# Designing a minibinder against kynurenine formamidase

The target is kynurenine formamidase from Chloroflexota.

Target sequence: MKIFDVSLTIREGMAVWPGENPVVLNRRTKIEEGAHANVSFLSLGAHTGTHVDAPFHFIADGSKVDEMPLEVLIGPAQVVEVPDVVKVINAEVLAGLKIADEPKRILFKTSNSHYWDLDTDEFQTGFVGIDLSASEELVKRGMILVGIDYLSASPYKISKPTHDELLGAQMIIIEGLDLRKVQAGFYTLYCLPLKLHGADGAPARVILIQE

Starting binder: MFPLADSETSASWLRGHLRGYRRLRAEAASGSAGAETARARIARHRPVARRDPSLRRLAPRLSPEARALLDDLLR

Co-folded model of the target and the binder:
């Protein structure tokens, strides 16, 4: 059994979507200062780091993150490698990838994973996203979950068409995956978002298990 | 393989999907510019829904109104 933690470390100063509140993570009480316990305060946006989007993120009466069934969040998944030359995942790109008919949870490892090696916390605007044409194909294939290795599943400037298509089909989206140490193949996914009441998304601890 | 268990959580998830289907159906029947897009989305959703046995298993948990939406989707 091999376990891969495909989650980003949440820390102050990490990249967030432009305009989002920054992460606050500070120890309010410290044992080294005489306190009985270390106690931290955490403040962050629901779409920070490795996180899920619920339908409510883009759909006014959409399902919320605390309504997500565990049996969709946990189960067989495929990791598909996208060639580094690809800058947008469109329908033509999908047609050229080795995508299995099963499982219906798909995670895209793209050149985005190289960003996690950079010694910078700046938001990257050139990340690989999934365009509308690819989103329509993923829905047609009956995918129930899609993941990608940057902070948005959509191309930087065109977020609504992709999110509307995927979330409108009741597909779970995982964003901000760290797939640097994962090869293309088959895994069991465990995607465990915080159970935030009525929220449009939540940070998640995401792991892949390979037997 | 079907992902949804016979549970209230799964039924709630299906109700969310059916709300989306209702919206698409209304758009598809409209004279609006989005009607053709909505019809295309329904056409993509319908085959996937038909081959998912968990949806029929959850039907007893649905209200009569939601059950009618499910029946229409699966037609």
């Amino acid at each position: 059994m091999k376990i891969f933690d495909v989650s980003l470390t949440i820390r102050e100063g990490m990249a967030v979507w432009p305009g989002e509140n920054p992460v606050v993570l500070n120890r309010r009480t410290k044992i080294e200062e005489g306190a009985h316990a270390n106690v931290s305060f955490l403040s962050l946006g629901a779409h920070t780091g490795t996180h899920v989007d619920a339908p409510f993120h883009f759909i006014a009466d959409g399902s919320k993150v605390d309504e997500m069934p565990l049996e969709v969040l946990i189960g067989p998944a495929q990791v598909v490698e996208v060639p580094d030359v690809v800058k947008v995942i469109n329908a033509e790109v999908l047609a050229g990838l080795k995508i299995a008919d099963e499982p219906k949870r798909i995670l895209f490892k793209t050149s985005n994973s190289h960003y996690w090696d950079l010694d910078t916390d700046e938001f990257q605007t050139g990340f690989v996203g999934i365009d509308l044409s690819a989103s329509e194909e993923l829905v047609k294939r009956g995918m129930i979950l899609v993941g990608i290795d940057y902070l948005s599943a959509s191309p930087y400037k065109i977020s609504k068409p992709t999110h509307d298509e995927l979330l409108g089909a009741q597909m779970i989206i995982i964003e901000g995956l760290d797939l640097r140490k994962v090869q293309a193949g088959f895994y069991t996914l465990y995607c465990l978002p915080l159970k935030l009441h009525g929220a449009d998304g939540a940070p998640a601890r995401v792991i892949l298990i390979q037997e | 393989m079907f992902p949804l268990a016979d549970s209230e959580t799964s039924a709630s998830w299906l109700r969310g999907h059916l709300r989306g289907y209702r919206r698409l159906r209304a758009e598809a029947a409209s004279g609006s510019a989005g009607a053709e897009t909505a019809r295309a989305r329904i056409a993509r959703h319908r085959p996937v829904a038909r081959r998912d046995p968990s949806l029929r298993r959850l039907a007893p948990r649905l209200s009569p109104e939601a059950r009618a939406l499910l029946d229409d989707l699966l037609r």

All structures and binding outcomes described here are computed predictions, and none comes from an experiment.

## 1. P3R

Problem: What does P3R, in the starting binder's N-terminal loop, do to predicted affinity?

Solution: Predicted affinity rises. Pro3 only grazes the target's Glu71, whereas Arg3 forms a salt bridge with target Glu102 and rests against Ile144. Binder Met1 also gains a backbone hydrogen bond with target Met143, and both Met1 and His17 now touch target Ala169. These gains apparently outweigh the nearby like charge of target Lys104. P3R enters the working design.

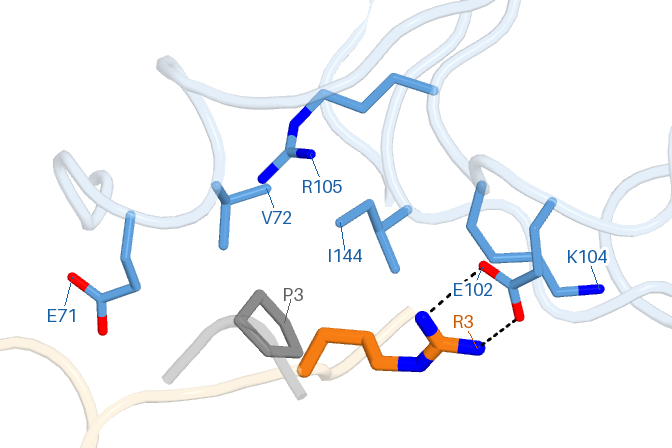
P3R, with the old side chain gray, the new one orange and target residues, including Glu102, Lys104 and Ile144, blue. Dashes in these pictures mark polar contacts in a single prediction; some don't hold up in repeat predictions, and the text doesn't count them.

## 2. V48P

Problem: How does V48P, in the binder's second helix, compare with the working design?

Solution: It ranks lower. Proline touches target Gly142 as valine does, but binder Met1 loses its contacts with target Met143 and Ala169. Proline lacks a backbone amide hydrogen and may disturb the helix. Val48 stays.

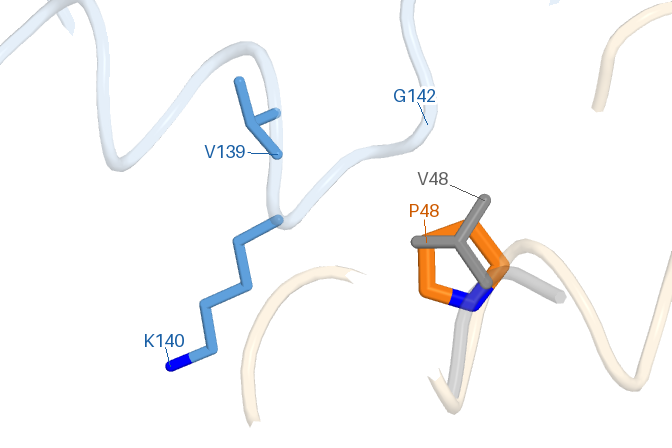
V48P beside target Val139, Lys140 and Gly142.

## 3. R23V

Problem: R23V puts a short hydrophobic side chain in the first helix. What follows?

Solution: Predicted affinity falls. Arg23 forms a salt bridge with target Asp61, while valine makes no lasting contact. Binder Arg19 picks up a bridge to Asp61 but lies near the target's positive Lys64, and the N-terminal loop loses contacts with target Met143 and Ile144. The compensation seems incomplete.

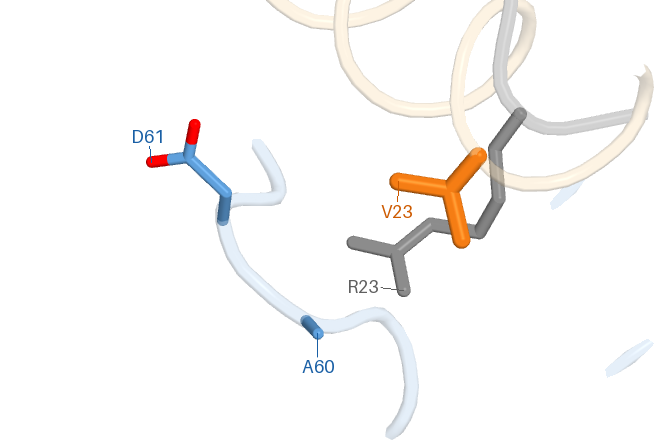
R23V near target Ala60 and Asp61.

## 4. S12Y

Problem: Where does a design with S12Y, in the first helix, rank?

Solution: Far below the working design. Tyrosine keeps serine's hydrogen bond to target Glu67 and adds packing there. Elsewhere, binder Arg51 gains a hydrogen bond to target Lys140, while binder Ala5 loses its bond to target Glu71. The bulky ring may shift the binder, though the contacts hardly explain so large a drop.

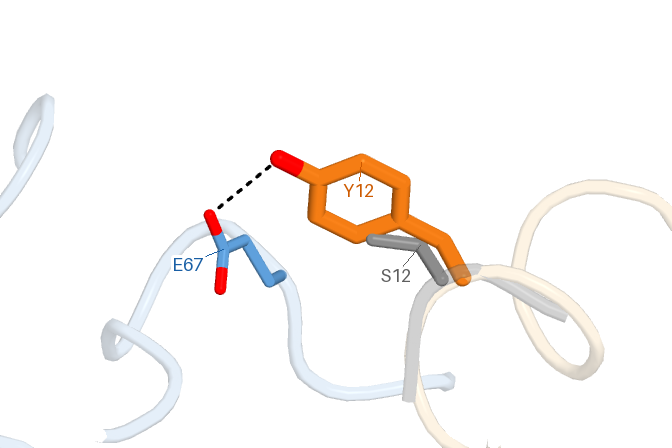
S12Y next to target Glu67.

## 5. V48F

Problem: What happens when V48F brings an aromatic ring to the second helix?

Solution: Predicted affinity falls sharply. Phe48 still meets target Gly142, but binder Arg3 comes away from target Ile144. Since proline also keeps the Gly142 contact and ranks lower, this site probably favors valine's particular size and shape.

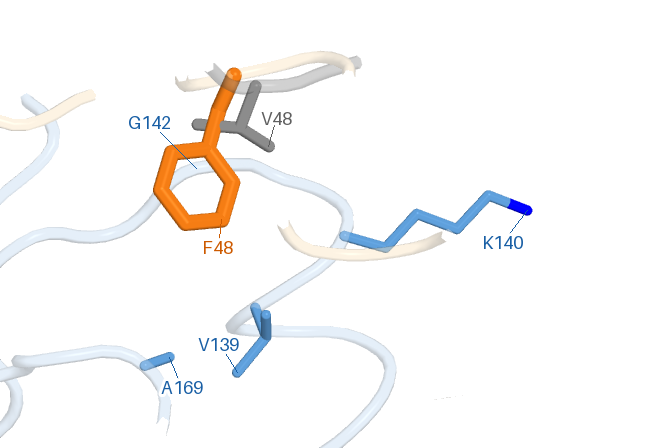
V48F with target Val139, Lys140, Gly142 and Ala169.

## 6. R44A

Problem: R44A trims a second-helix arginine to a methyl group. How does the design fare?

Solution: It ranks much lower, and no reliable binding arrangement is predicted. Arg44 lies against target Glu136 and forms salt bridges with both Glu136 and Glu165. Alanine has neither the reach nor the charge, suggesting that this acidic patch is an anchor point.

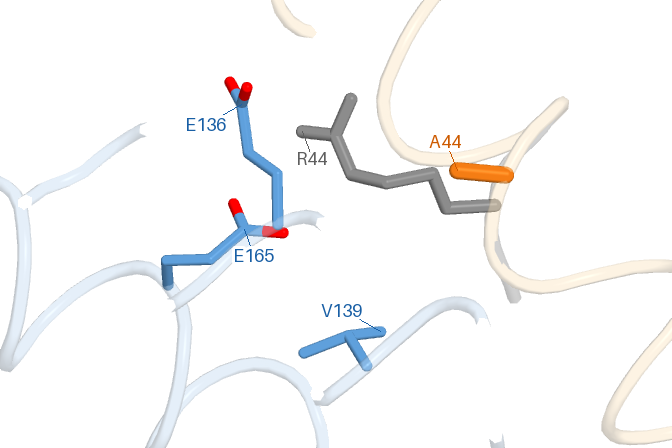
R44A laid onto the earlier design's pose, with target Glu136, Val139 and Glu165.

## 7. R3H

Problem: Does the loop substitution R3H change predicted affinity?

Solution: Predicted affinity holds about level. Histidine gives up the salt bridge to target Glu102 but packs against Lys104 and Ile144. Being mostly neutral, it may offset the lost attraction by avoiding repulsion from that lysine. The working design keeps Arg3.

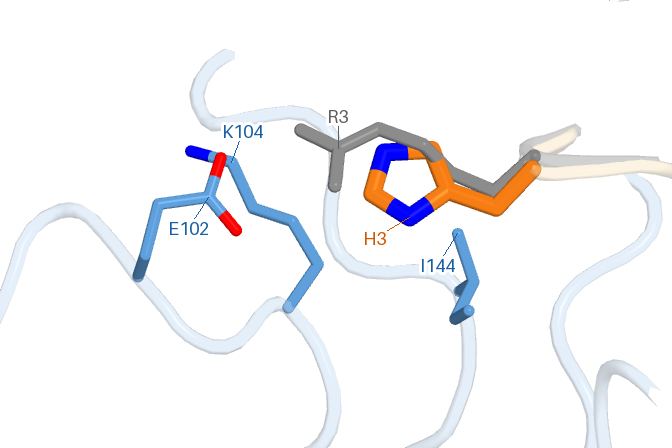
R3H beside target Glu102, Lys104 and Ile144.

## 8. W13L

Problem: W13L exchanges one hydrophobic residue for another in the first helix. What is the result?

Solution: Predicted affinity falls steeply. Trp13 nestles among target Pro55, Ser63, Glu67, Met68, Pro69, Gln170 and Ile172, and its backbone hydrogen-bonds to Gln170. With leucine, the binder cannot be placed with confidence, probably because the smaller side chain cannot cover this broad surface.

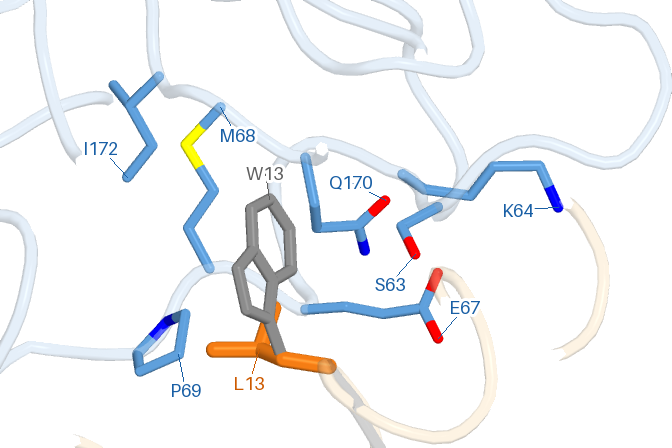
W13L overlaid on the earlier design's pose, with target residues including Met68, Pro69, Gln170 and Ile172.

## 9. S10G

Problem: S10G removes a side chain from the first helix. Which way does the ranking go?

Solution: The design ranks higher. Serine's hydrogen bond to target Glu71 disappears, and glycine only brushes that residue, but binder Trp13 gains a hydrogen bond to the backbone of target Gln170. Less bulk may let the helix settle more favorably. S10G joins P3R in the working design.

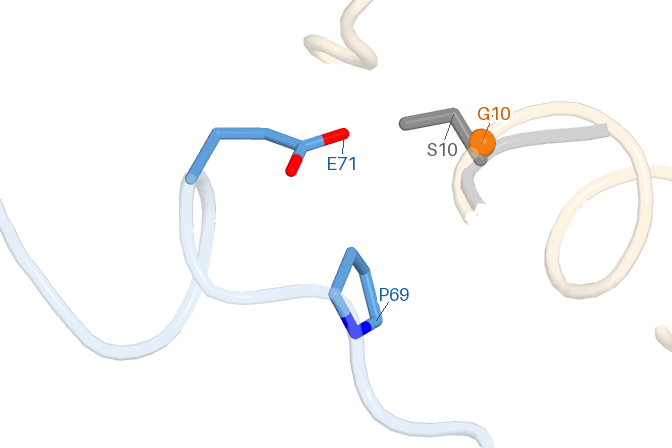
S10G near target Pro69 and Glu71.

## 10. G20Y

Problem: What is the effect of G20Y, further along the first helix?

Solution: Predicted affinity rises. Gly20 has no stable contact with the target, whereas Tyr20 lies against target Ile59 and Gly168. The ring appears to fill unused space and extend the interface. The working design now carries P3R+S10G+G20Y.

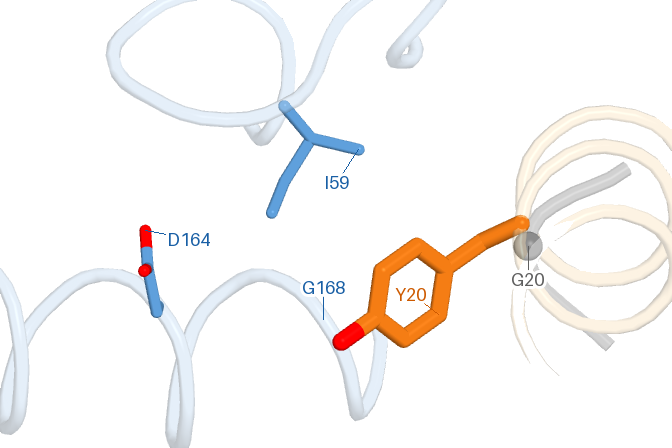
G20Y with target Ile59, Asp164 and Gly168.

## 11. G16Q

Problem: G16Q replaces another first-helix glycine. How does this design compare?

Solution: It ranks lower. Gly16 skims target Ser63 and Gln170; glutamine packs against these and Gly62, and hydrogen-bonds to the backbone of target Asp61. However, binder Ser12 and Arg19 lose their hydrogen bonds to target Glu67 and Asp61, respectively. The new contacts seem to come at the neighbors' expense.

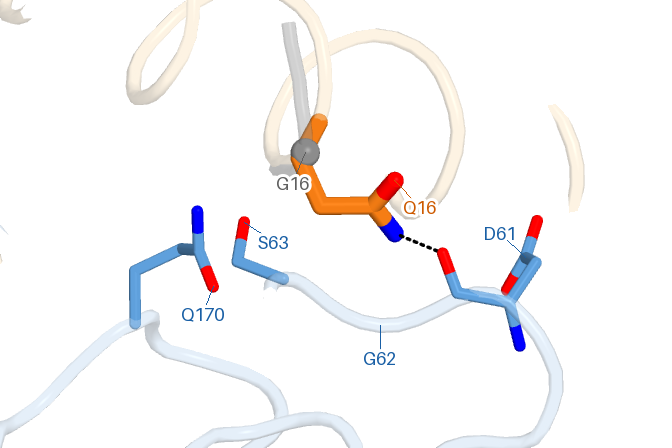
G16Q among target Asp61, Gly62, Ser63 and Gln170.

## 12. F2I

Problem: How does predicted affinity respond to F2I in the N-terminal loop?

Solution: Predicted affinity falls. Phe2 lightly touches target Val72 and Ile144, while isoleucine finds no steady partner. Binder Met1 loses target Met143 and Ala169, and binder Ala5 no longer packs against target Glu71. Phenylalanine may therefore help position the whole loop.

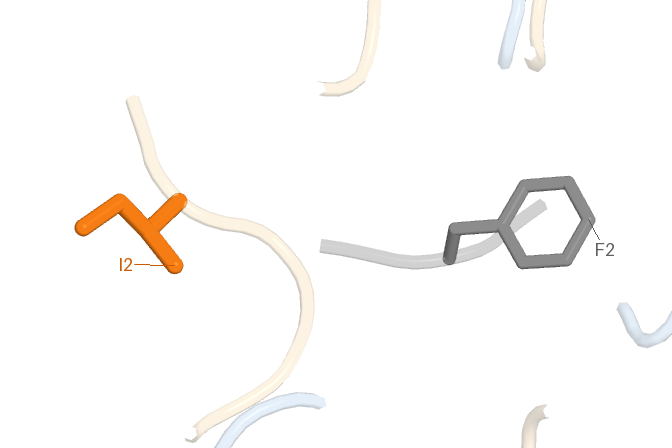
F2I, with the old binder laid onto the new pose and no target residue close enough to draw.

## 13. A5I

Problem: A5I enlarges a side chain in the same loop. Where does the design rank?

Solution: About where the working design does. Both residues lie against target Glu71 and hydrogen-bond to it through the binder's backbone, which likely makes the extra bulk unimportant. Ala5 is retained.

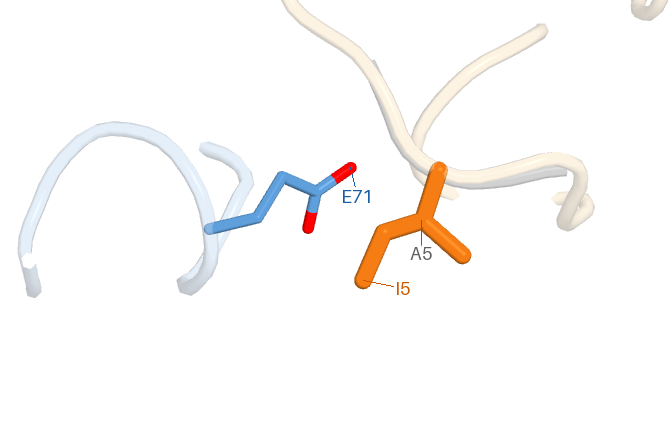
A5I next to target Glu71.

## 14. G10H

Problem: What does G10H, in the first helix, do?

Solution: It sends the design far down the ranking. Gly10 sits just within reach of target Glu71, and histidine yields no trustworthy pose from which to read contacts. With glycine also ranking above serine, crowding at this position is a plausible explanation.

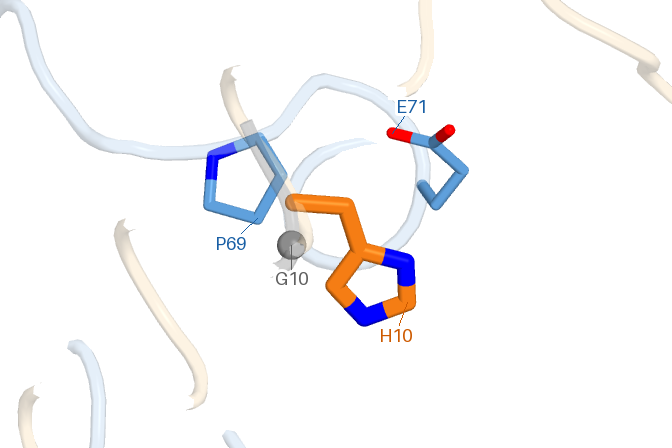
G10H near target Pro69 and Glu71.

## 15. W13V

Problem: How does the first helix's W13V substitution fare?

Solution: Predicted affinity falls a long way. The binder's placement becomes uncertain without tryptophan's broad contact around target Met68, Pro69 and Gln170. As with leucine, hydrophobic character alone appears to be no substitute for the large, flat ring.

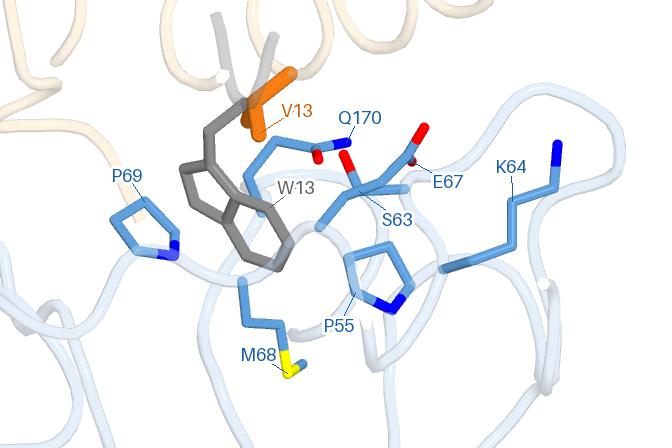
W13V with target residues including Pro55, Met68, Pro69 and Gln170.

## 16. H17F

Problem: H17F swaps one ring for another in the first helix. What is the outcome?

Solution: The design ranks lower. Both rings contact target Ala169 and Gln170, so the contacts do not explain the difference. Histidine's smaller size or its polarity may suit the site better.

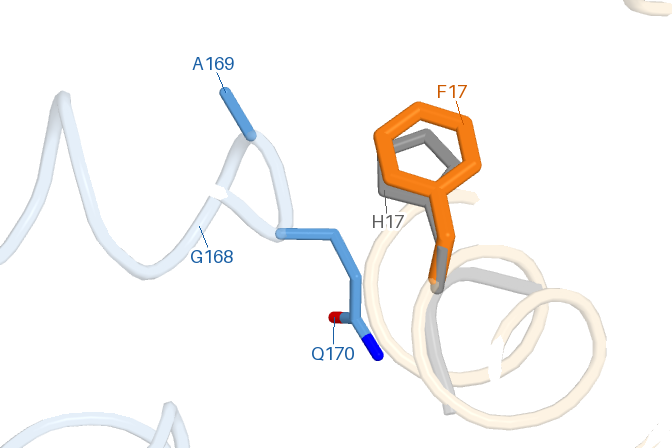
H17F beside target Gly168, Ala169 and Gln170.

## 17. R41K

Problem: What comes of R41K, in the second helix?

Solution: Predicted affinity is essentially unchanged. Lysine preserves arginine's salt bridge with target Glu165, suggesting that either positive side chain serves. Arg41 stays.

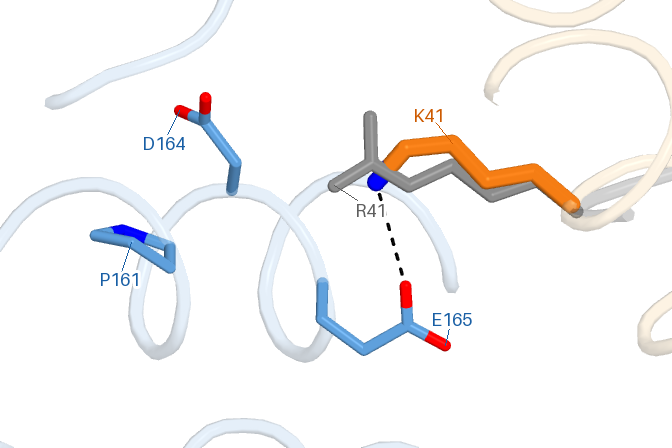
R41K with target Pro161, Asp164 and Glu165.

## What this target wants from a binder

The best design overall is P3R+S10G+G20Y. It ranks far higher than the start, and its interface is predicted with confidence.

Final binder: MFRLADSETGASWLRGHLRYYRRLRAEAASGSAGAETARARIARHRPVARRDPSLRRLAPRLSPEARALLDDLLR

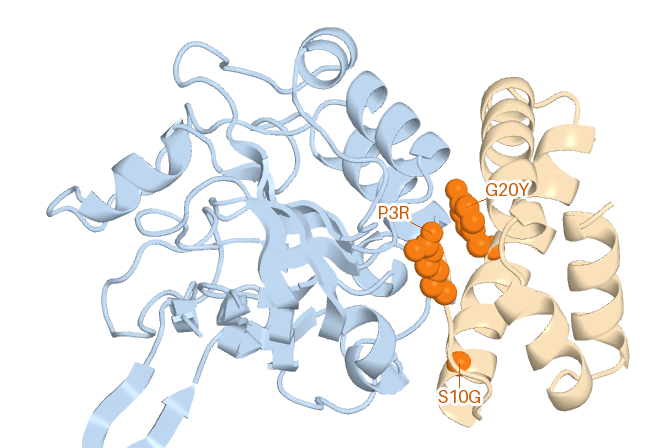
The final complex, with the target pale blue, the binder pale orange and side chains that differ from the start as orange spheres.

The predictions favor a binder anchored by Trp13, whose broad ring covers the target surface around Met68 and Pro69, and by Arg44, whose long, positive side chain reaches target Glu136 and Glu165. In support, they favor arginine or lysine at binder position 41, arginine at 23, histidine at 17, valine at 48, and tyrosine at 20 against target Ile59 and Gly168. In the binder's loop, they prefer phenylalanine at 2 and arginine or histidine at 3, while position 5 accepts alanine or isoleucine.

The predictions disfavor shrinking either anchor, placing proline or phenylalanine at binder position 48, and adding bulk at the binder's Gly10, Ser12 or Gly16. At the last two, larger side chains gain contacts of their own, yet hydrogen bonds elsewhere are lost and predicted affinity falls.